The target is D,D-heptose 1,7-bisphosphate phosphatase from Gammaproteobacteria.

Target sequence: MAMETPPVILLDRDGVLNEDRTDYVKSLAEWVWLPGVREALARLHGAGVRVGVLTNQSCVNKGILAPETLEAIHGRMREEAAAAGGRIDAVFHCPHVDANRCDCRKPLPGLIRQAAVHFGRDPGEMPFVGDAARDLEAAAAAGAPPVLVRTGKGGATEAGALPAGTVVHDDLAAFVAALLGPAREEAAC

Starting nanobody, numbered sequentially like the target: DVQLVESGGGLVQAGGSLRVSCAASGRPLWNFIAGWFRQAPGKEREFVAAIIWSVGETYYADSVKGRFTISRDSAKNTVYLQMNSLKPEDTAVYYCAAIKWGQLRGGFTEDEFDYWGQGTQVTVSS

In silico complex, binder last:
């Protein structure tokens, strides 16, 4: 079977899947899906594209969010994606603050490298979709194709310098349409 | 691992049109940027057009914008350059080139691209 789409797409969480919050997403009630995202995830799943979520969550090491609460939020996220016909195949997070000197906090490429190991894929086969400069920088550092969406911080990010080869779309659904073609009007079939 | 073969070059009168093709073999181009460069006699090879395969995003040199159209056909693993309103200045050897999308670091320059065809001659007569 010729591979006409990426085998894996990597997605930032905040500002790409859900509304970004300056005070963090701290509970299930604070999670708000962005419009069209669950439908886009369903399209990716129907096309056989696996999905990894990569997210900085320094609120954990700041003591603002318990690790088990983060797991509950991600569990609900995955359940709601599945209910819409999609699938989130893996979630990778960085709980660190800068003082921890880790390799996984974006713009460092460690989360992309963890995803590469998990999926058994070269980073060049896994476009990374983000809304912030740190997402694009992590992609460039790992050799993953950089994709910017204008949701979340994306409008401000687009105004700055972007790594070479960055493509820009209004939201995740627009990127998925560029990959897979327009949504079919008979979609449920 | 990718091999590129151009075709469709030839002689055309100024104002005319021509389409050149680049067939890729060895592997699908889904994670590649594919493009066209050209080299006129005594000049450096210059960028003409590029397309990011998976999403269809296109880029053009200023000198060809509005006259040339790059496209691809995934079923045939082929990139096309439709050249309209041709001028004698478009006379050159046209080269197909490719690079993996995540490996592009600078602009669309000759030294960034890893895979090259052997070229096809396009000659525009006045």
């Amino acid at each position: 079977m010729a591979m006409e789409t990426p085998p894996v797409i990597l997605l930032d969480r905040d500002g790409v899947l859900n509304e970004d919050r300056t005070d963090y997403v701290k509970s299930l009630a604070e999670w708000v899906w962005l419009p069209g995202v669950r439908e886009a995830l369903a399209r990716l799943h129907g096309a056989g594209v696996r999905v990894g979520v990569l997210t900085n969550q320094s609120c954990v090491n700041k003591g603002i969010l318990a690790p088990e609460t983060l797991e509950a939020i991600h569990g609900r996220m995955r359940e709601e994606a599945a209910a819409a016909g999609g699938r989130i195949d893996a979630v990778f997070h960085c709980p660190h603050v800068d003082a921890n000197r880790c390799d996984c906090r974006k713009p460092l490429p460690g989360l992309i490298r963890q995803a590469a190991v998990h999926f058994g894929r070269d980073p060049g086969e896994m476009p990374f979709v983000g809304d912030a400069a740190r997402d694009l920088e992590a992609a460039a550092a790992a050799g993953a194709p950089p994709v910017l969406v204008r949701t979340g911080k994306g409008g401000a990010t687009e105004a700055g310098a972007l790594p070479a080869g960055t493509v820009v779309h209004d939201d995740l659904a627009a990127f998925v349409a560029a990959l897979l073609g327009p949504a079919r009007e008979e979609a449920a079939c | 691992d990718v091999q590129l073969v151009e075709s469709g070059g030839g002689l055309v009168q100024a104002g005319g049109s021509l389409r050149v093709s680049c067939a890729a073999s060895g592997r699908p181009l889904w994670n590649f940027i594919a493009g066209w460069f050209r080299q006129a006699p005594g000049k450096e090879r210059e960028f003409v057009a590029a397309i990011i395969w998976s999403v269809g995003e296109t880029y053009y040199a200023d000198s060809v914008k509005g006259r040339f159209t790059i496209s691809r056909d995934s079923a045939k693993n082929t990139v096309y350059l439709q050249m309209n309103s041709l001028k004698p200045e478009d006379t050159a050897v046209y080269y197909c080139a490719a690079i993996k999308w995540g490996q592009l670091r600078g602009g669309f320059t000759e030294d960034e691209f890893d895979y090259w065809g052997q070229g096809t001659q396009v000659t525009v007569s006045s």

All structures and outcomes here are computed, and none has been measured in an experiment.

The binder's A34, in CDR1, has no steady contact with the target. What does A34I do?

Prediction: The design comes out ahead and becomes the running best. I34 makes no steady contact either, but the binder's W30 now reaches target P127. The larger side chain may support the loop that carries W30.

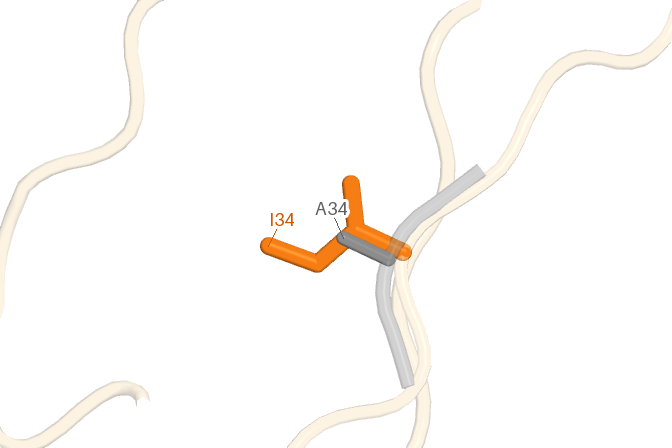
A34I, with no target residue near enough to draw; close-ups show old side chains in gray, new ones in orange and target residues in blue. Only one of the repeated predictions is pictured each time, with dashes for its possible hydrogen bonds; the text goes by what most predictions agree on, which may be fewer bonds.

R27 in CDR1 has no lasting target contact, while G102 in CDR3 grazes target G143, A144 and P145. How does R27L+G102A fare?

Prediction: It finishes about level, so the running best stays. L27 remains out of contact and A102 rests against target P145, but W30 loses target P127 and L104 loses target A164. The gain and losses may cancel.

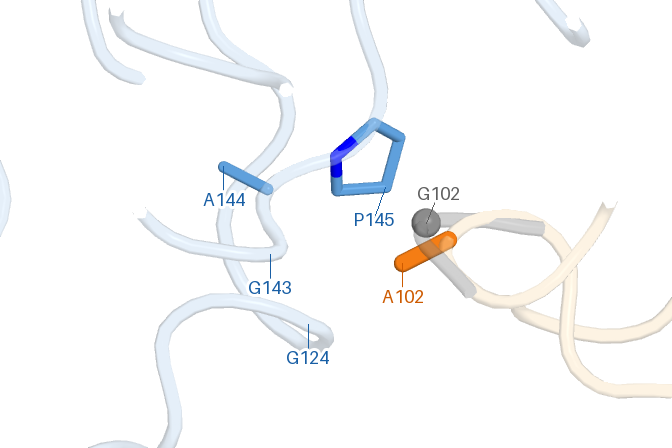
G102A with target G124, G143, A144 and P145.

K100 in CDR3 makes no steady contact with the target. What follows from K100R?

Prediction: Binding is predicted to stay much the same, and K100 is retained. R100 forms a salt bridge with target D122, and the binder's N31 hydrogen-bonds to the backbone of target G124. These polar bonds may only repay the cost of displacing water.

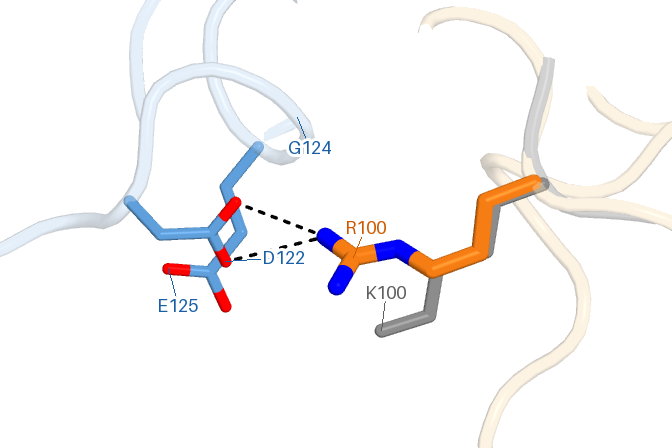
K100R with target D122, G124 and E125.

V55 in CDR2 lies against target F175, A178 and L179, on a helix, and G102 skims the target's G143–P145 loop. What is the effect of V55I+G102W?

Prediction: The design falls far behind and is dropped. No reliable binding arrangement emerges. Tryptophan may be too bulky where alanine fitted, or isoleucine may crowd the helix; the two effects cannot be separated.

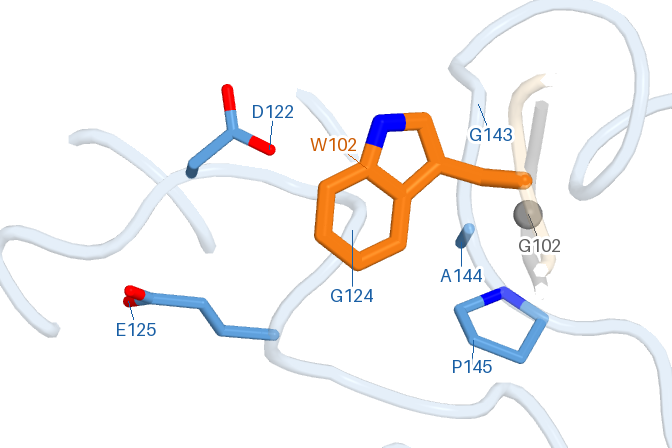
G102W, laid onto the earlier design's pose, with target D122, G124, E125 and G143–P145.

G106 in CDR3 only brushes target A164. Does G106L change anything?

Prediction: Expected affinity is about the same, and the running best stands. Leucine brushes A164 just as glycine did, so its hydrophobic bulk apparently finds little to cover.

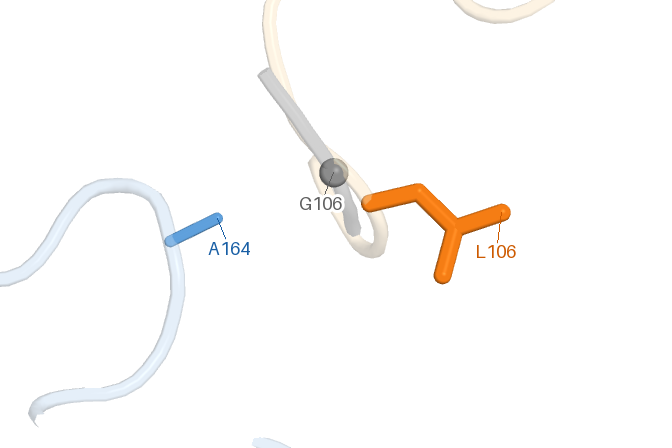
G106L with target A164.

D111 in CDR3 has no lasting contact with the target. How does D111G compare?

Prediction: It roughly ties with the running best and is not kept. G111 is also out of contact, suggesting that this position contributes little.

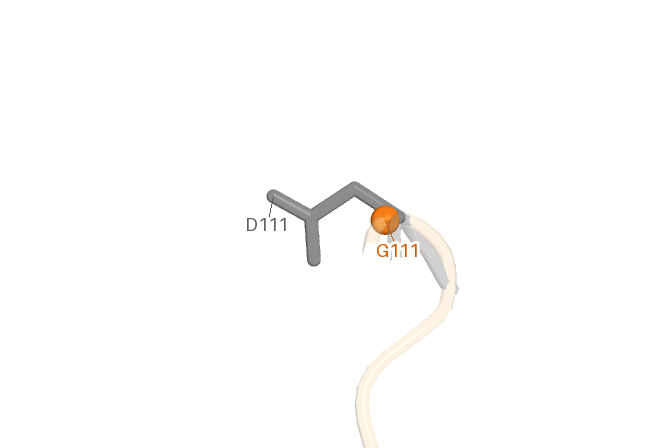
D111G, with no target residue close enough to draw.

W30 in CDR1 lies against target E4, T5, P6, P7, E125 and P127, and its backbone hydrogen-bonds to E4. What happens with W30T?

Prediction: The substitution is predicted to impair binding and is set aside. T30 touches only target T5 and P6, and the hydrogen bond is gone, although N31 now meets target E125. Threonine probably cannot span this proline-rich patch as a broad aromatic ring can.

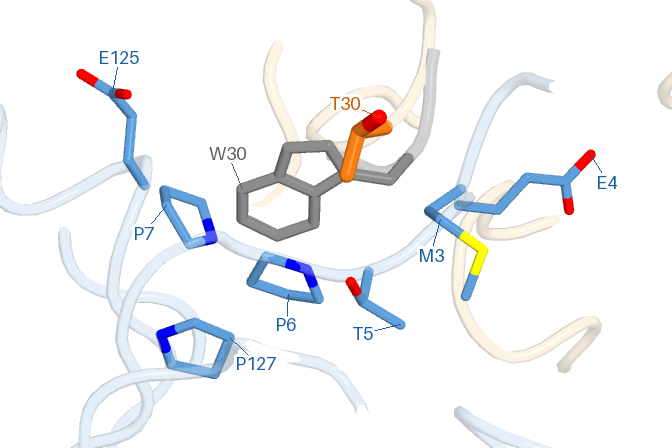
W30T with target M3–P7, E125 and P127.

N31 in CDR1 lightly touches target G124. What does N31D do?

Prediction: This design is predicted to bind more weakly, so N31 stays. D31 holds no steady contact. Its negative charge may be repelled by target E125, next to G124.

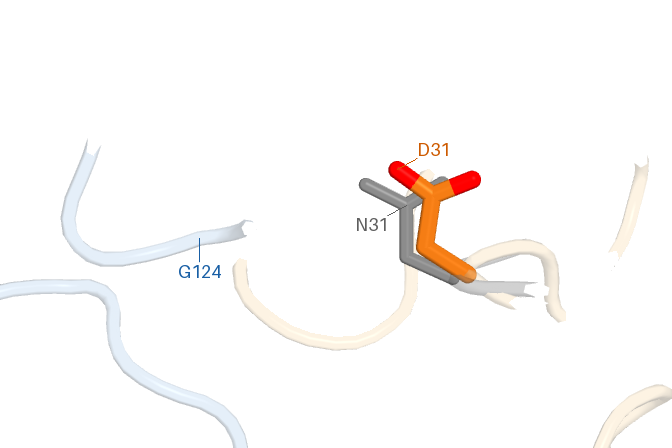
N31D with target G124.

W30 covers the target's E4–P7 stretch along with E125 and P127. How does W30G fare?

Prediction: It comes out far behind and is discarded. The binder has no dependable placement on the target. Glycine does worse than threonine, which suggests that W30 is an anchor whose value lies in the surface it covers.

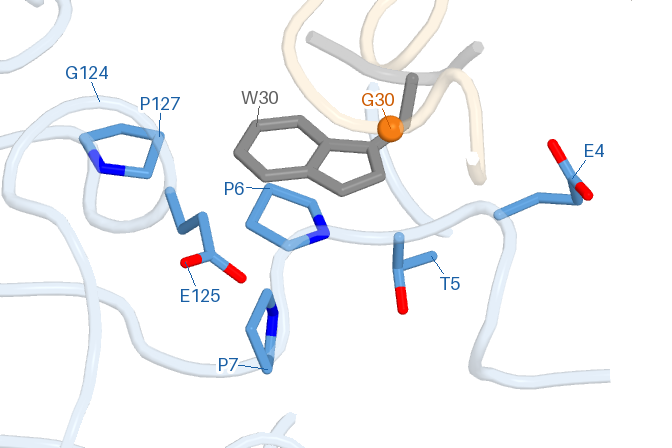
W30G with target E4–P7, G124, E125 and P127.

Neither I34 in CDR1 nor D111 in CDR3 steadily touches the target. What comes of I34A+D111G?

Prediction: The pair is expected to reduce affinity and is not adopted. Both positions remain out of contact, but W30 loses target P127. Since D111G alone was neutral, the return to alanine is the likely cause, consistent with I34 supporting W30.

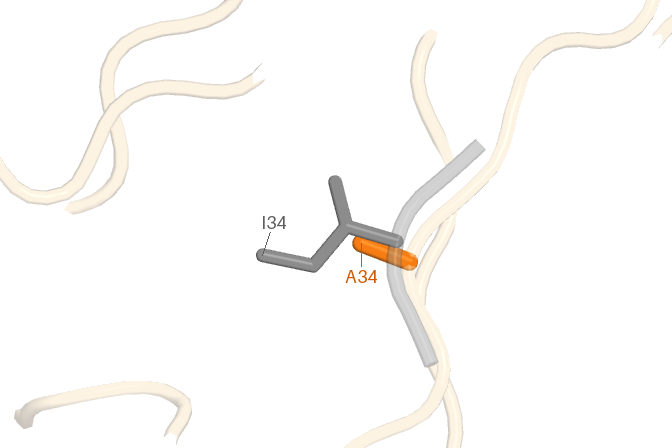
I34A, with no target residue close enough to draw.

E57 in CDR2 rests on target V167, in a strand, while R105 in CDR3 grazes target A140, G143 and A164. What is the effect of E57T+R105K?

Prediction: The design is predicted to bind more tightly, and both substitutions join A34I in the running best. T57 keeps the V167 contact, and K105 hydrogen-bonds to the backbone of target A140. Uncharged threonine may suit the nonpolar valine better, and lysine may fit the helix end better, but neither is tested alone.

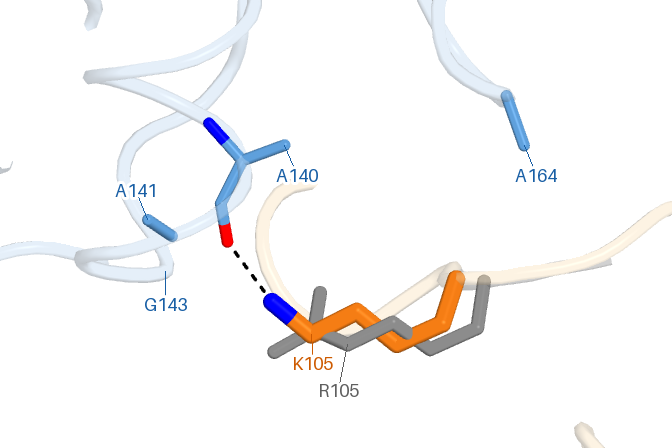
R105K with target A140, A141, G143 and A164.

L104 in CDR3 sits against target A164, in a loop. What follows from L104E?

Prediction: Expected affinity drops sharply, so L104 stays. E104 touches target A164 and G165 and hydrogen-bonds to the G165 backbone, while K105 loses its bond to target A140. The added contacts probably cannot offset that loss and the cost of placing a charge against a largely nonpolar surface.

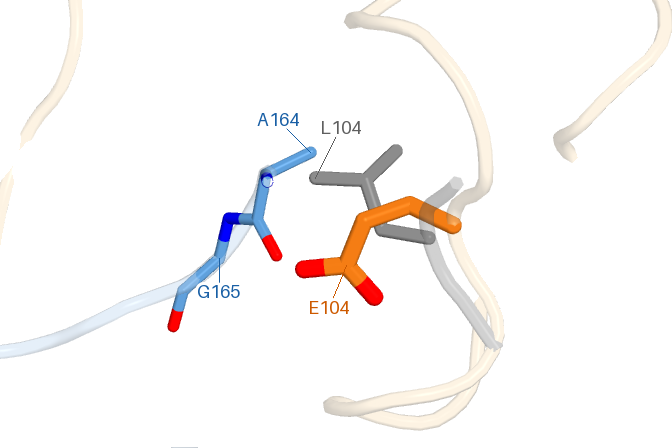
L104E with target A164 and G165.

S54 in CDR2 makes only glancing contact with target A178 and L179. How does S54A compare?

Prediction: It is predicted to improve binding and is carried forward. A54 touches the same residues just as lightly, so the contacts do not explain the gain. Shedding a hydroxyl beside a hydrophobic helix may help.

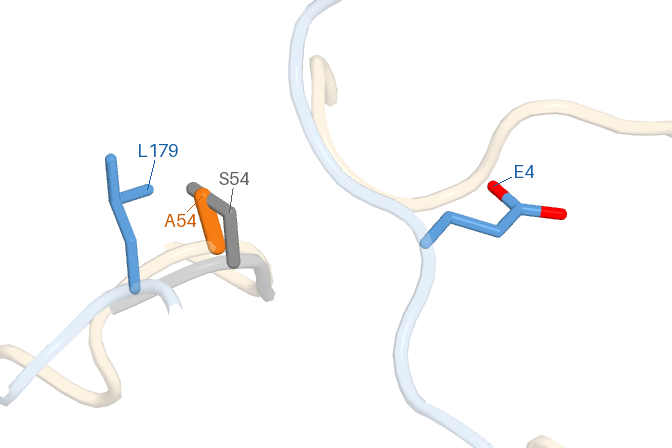
S54A with target E4 and L179.

In the running best, R27 in CDR1 brushes target E4. What does R27N do?

Prediction: Predicted binding hardly changes, and R27 is retained. N27 has no steady contact, so the light touch between opposite charges seems to be worth little.

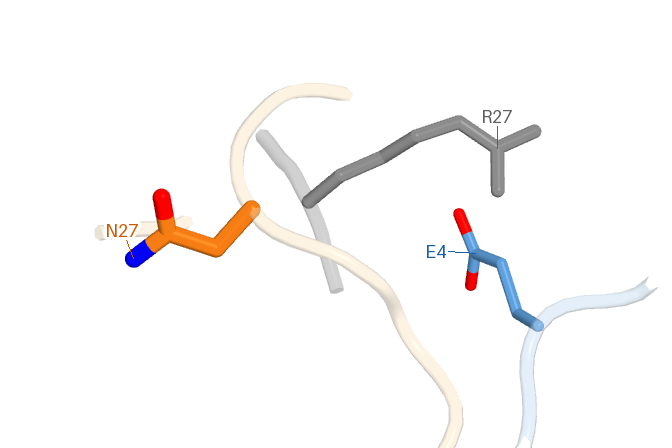
R27N with target E4.

K100 and D111 in CDR3 both still lack steady target contacts. What happens with K100R+D111G?

Prediction: The pair comes out about even and is not kept. R100 again forms a salt bridge with target D122, while G111 stays out of contact. The result matches the neutral effect each had alone.

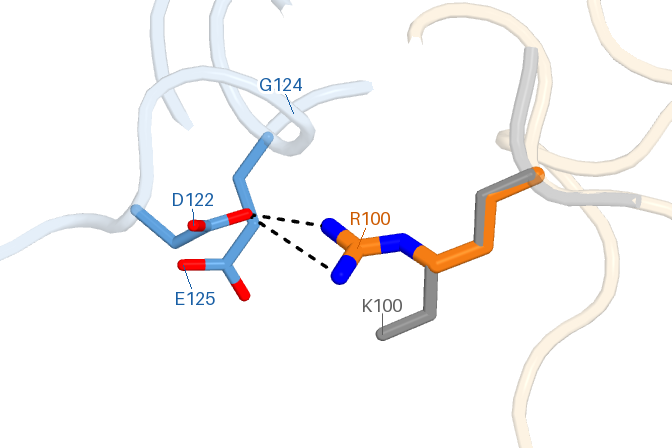
K100R with target D122, G124 and E125.

I52 in CDR2 skims target G165 and V167, and G106 in CDR3 skims target A164. How does I52V+G106N fare?

Prediction: The design is expected to enhance affinity and becomes the running best. V52 settles against target V167, N106 still only brushes A164, and the binder's W101 no longer lies against target G165. The shorter valine may seat better on the strand, though a contribution from N106 cannot be excluded.

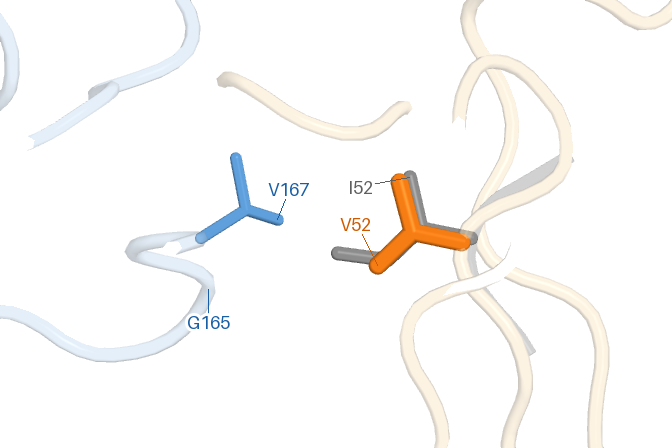
I52V with target G165 and V167.

The best design overall is A34I+I52V+S54A+E57T+R105K+G106N. It comes out far ahead of the starting nanobody in the prediction, with a confidently modelled interface.

Final sequence: DVQLVESGGGLVQAGGSLRVSCAASGRPLWNFIIGWFRQAPGKEREFVAAIVWAVGTTYYADSVKGRFTISRDSAKNTVYLQMNSLKPEDTAVYYCAAIKWGQLKNGFTEDEFDYWGQGTQVTVSS

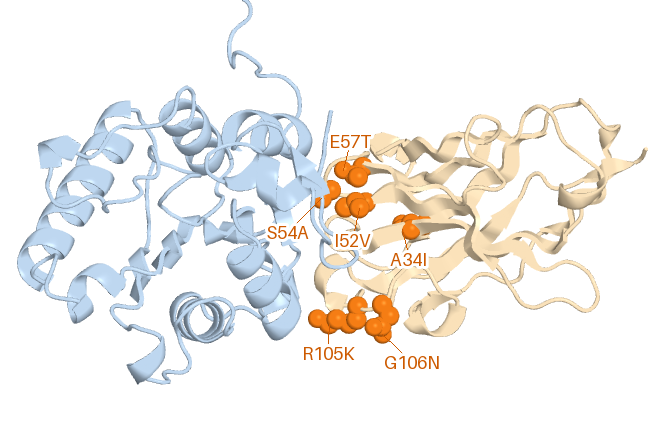
The final complex, with the target in pale blue, the binder in pale orange and the side chains that differ from the start as orange spheres.

The predictions favor a binder that covers this target's nonpolar patches and hydrogen-bonds to its backbone. In CDR1, they favor a large aromatic residue at position 30 across target E4–P7, E125 and P127, with isoleucine at 34 as likely support. In CDR2, they favor compact, uncharged side chains: V52, V55 and T57 meet target V167, while V55 also covers the helix at F175, A178 and L179, with A54 alongside. Y59 adds a bond to the backbone of target T166.

In CDR3, W101, which was never varied, covers target P145, V147 and V167 and bonds to the G165 backbone. Hydrophobic L104 meets target A164, and K105 bonds to the backbone of target A140.

The predictions argue against shrinking W30 or I34, placing an acidic residue at 31 or 104, and enlarging 55 and 102 together. Little is expected from changing 27 or 111, or from a salt bridge between position 100 and target D122.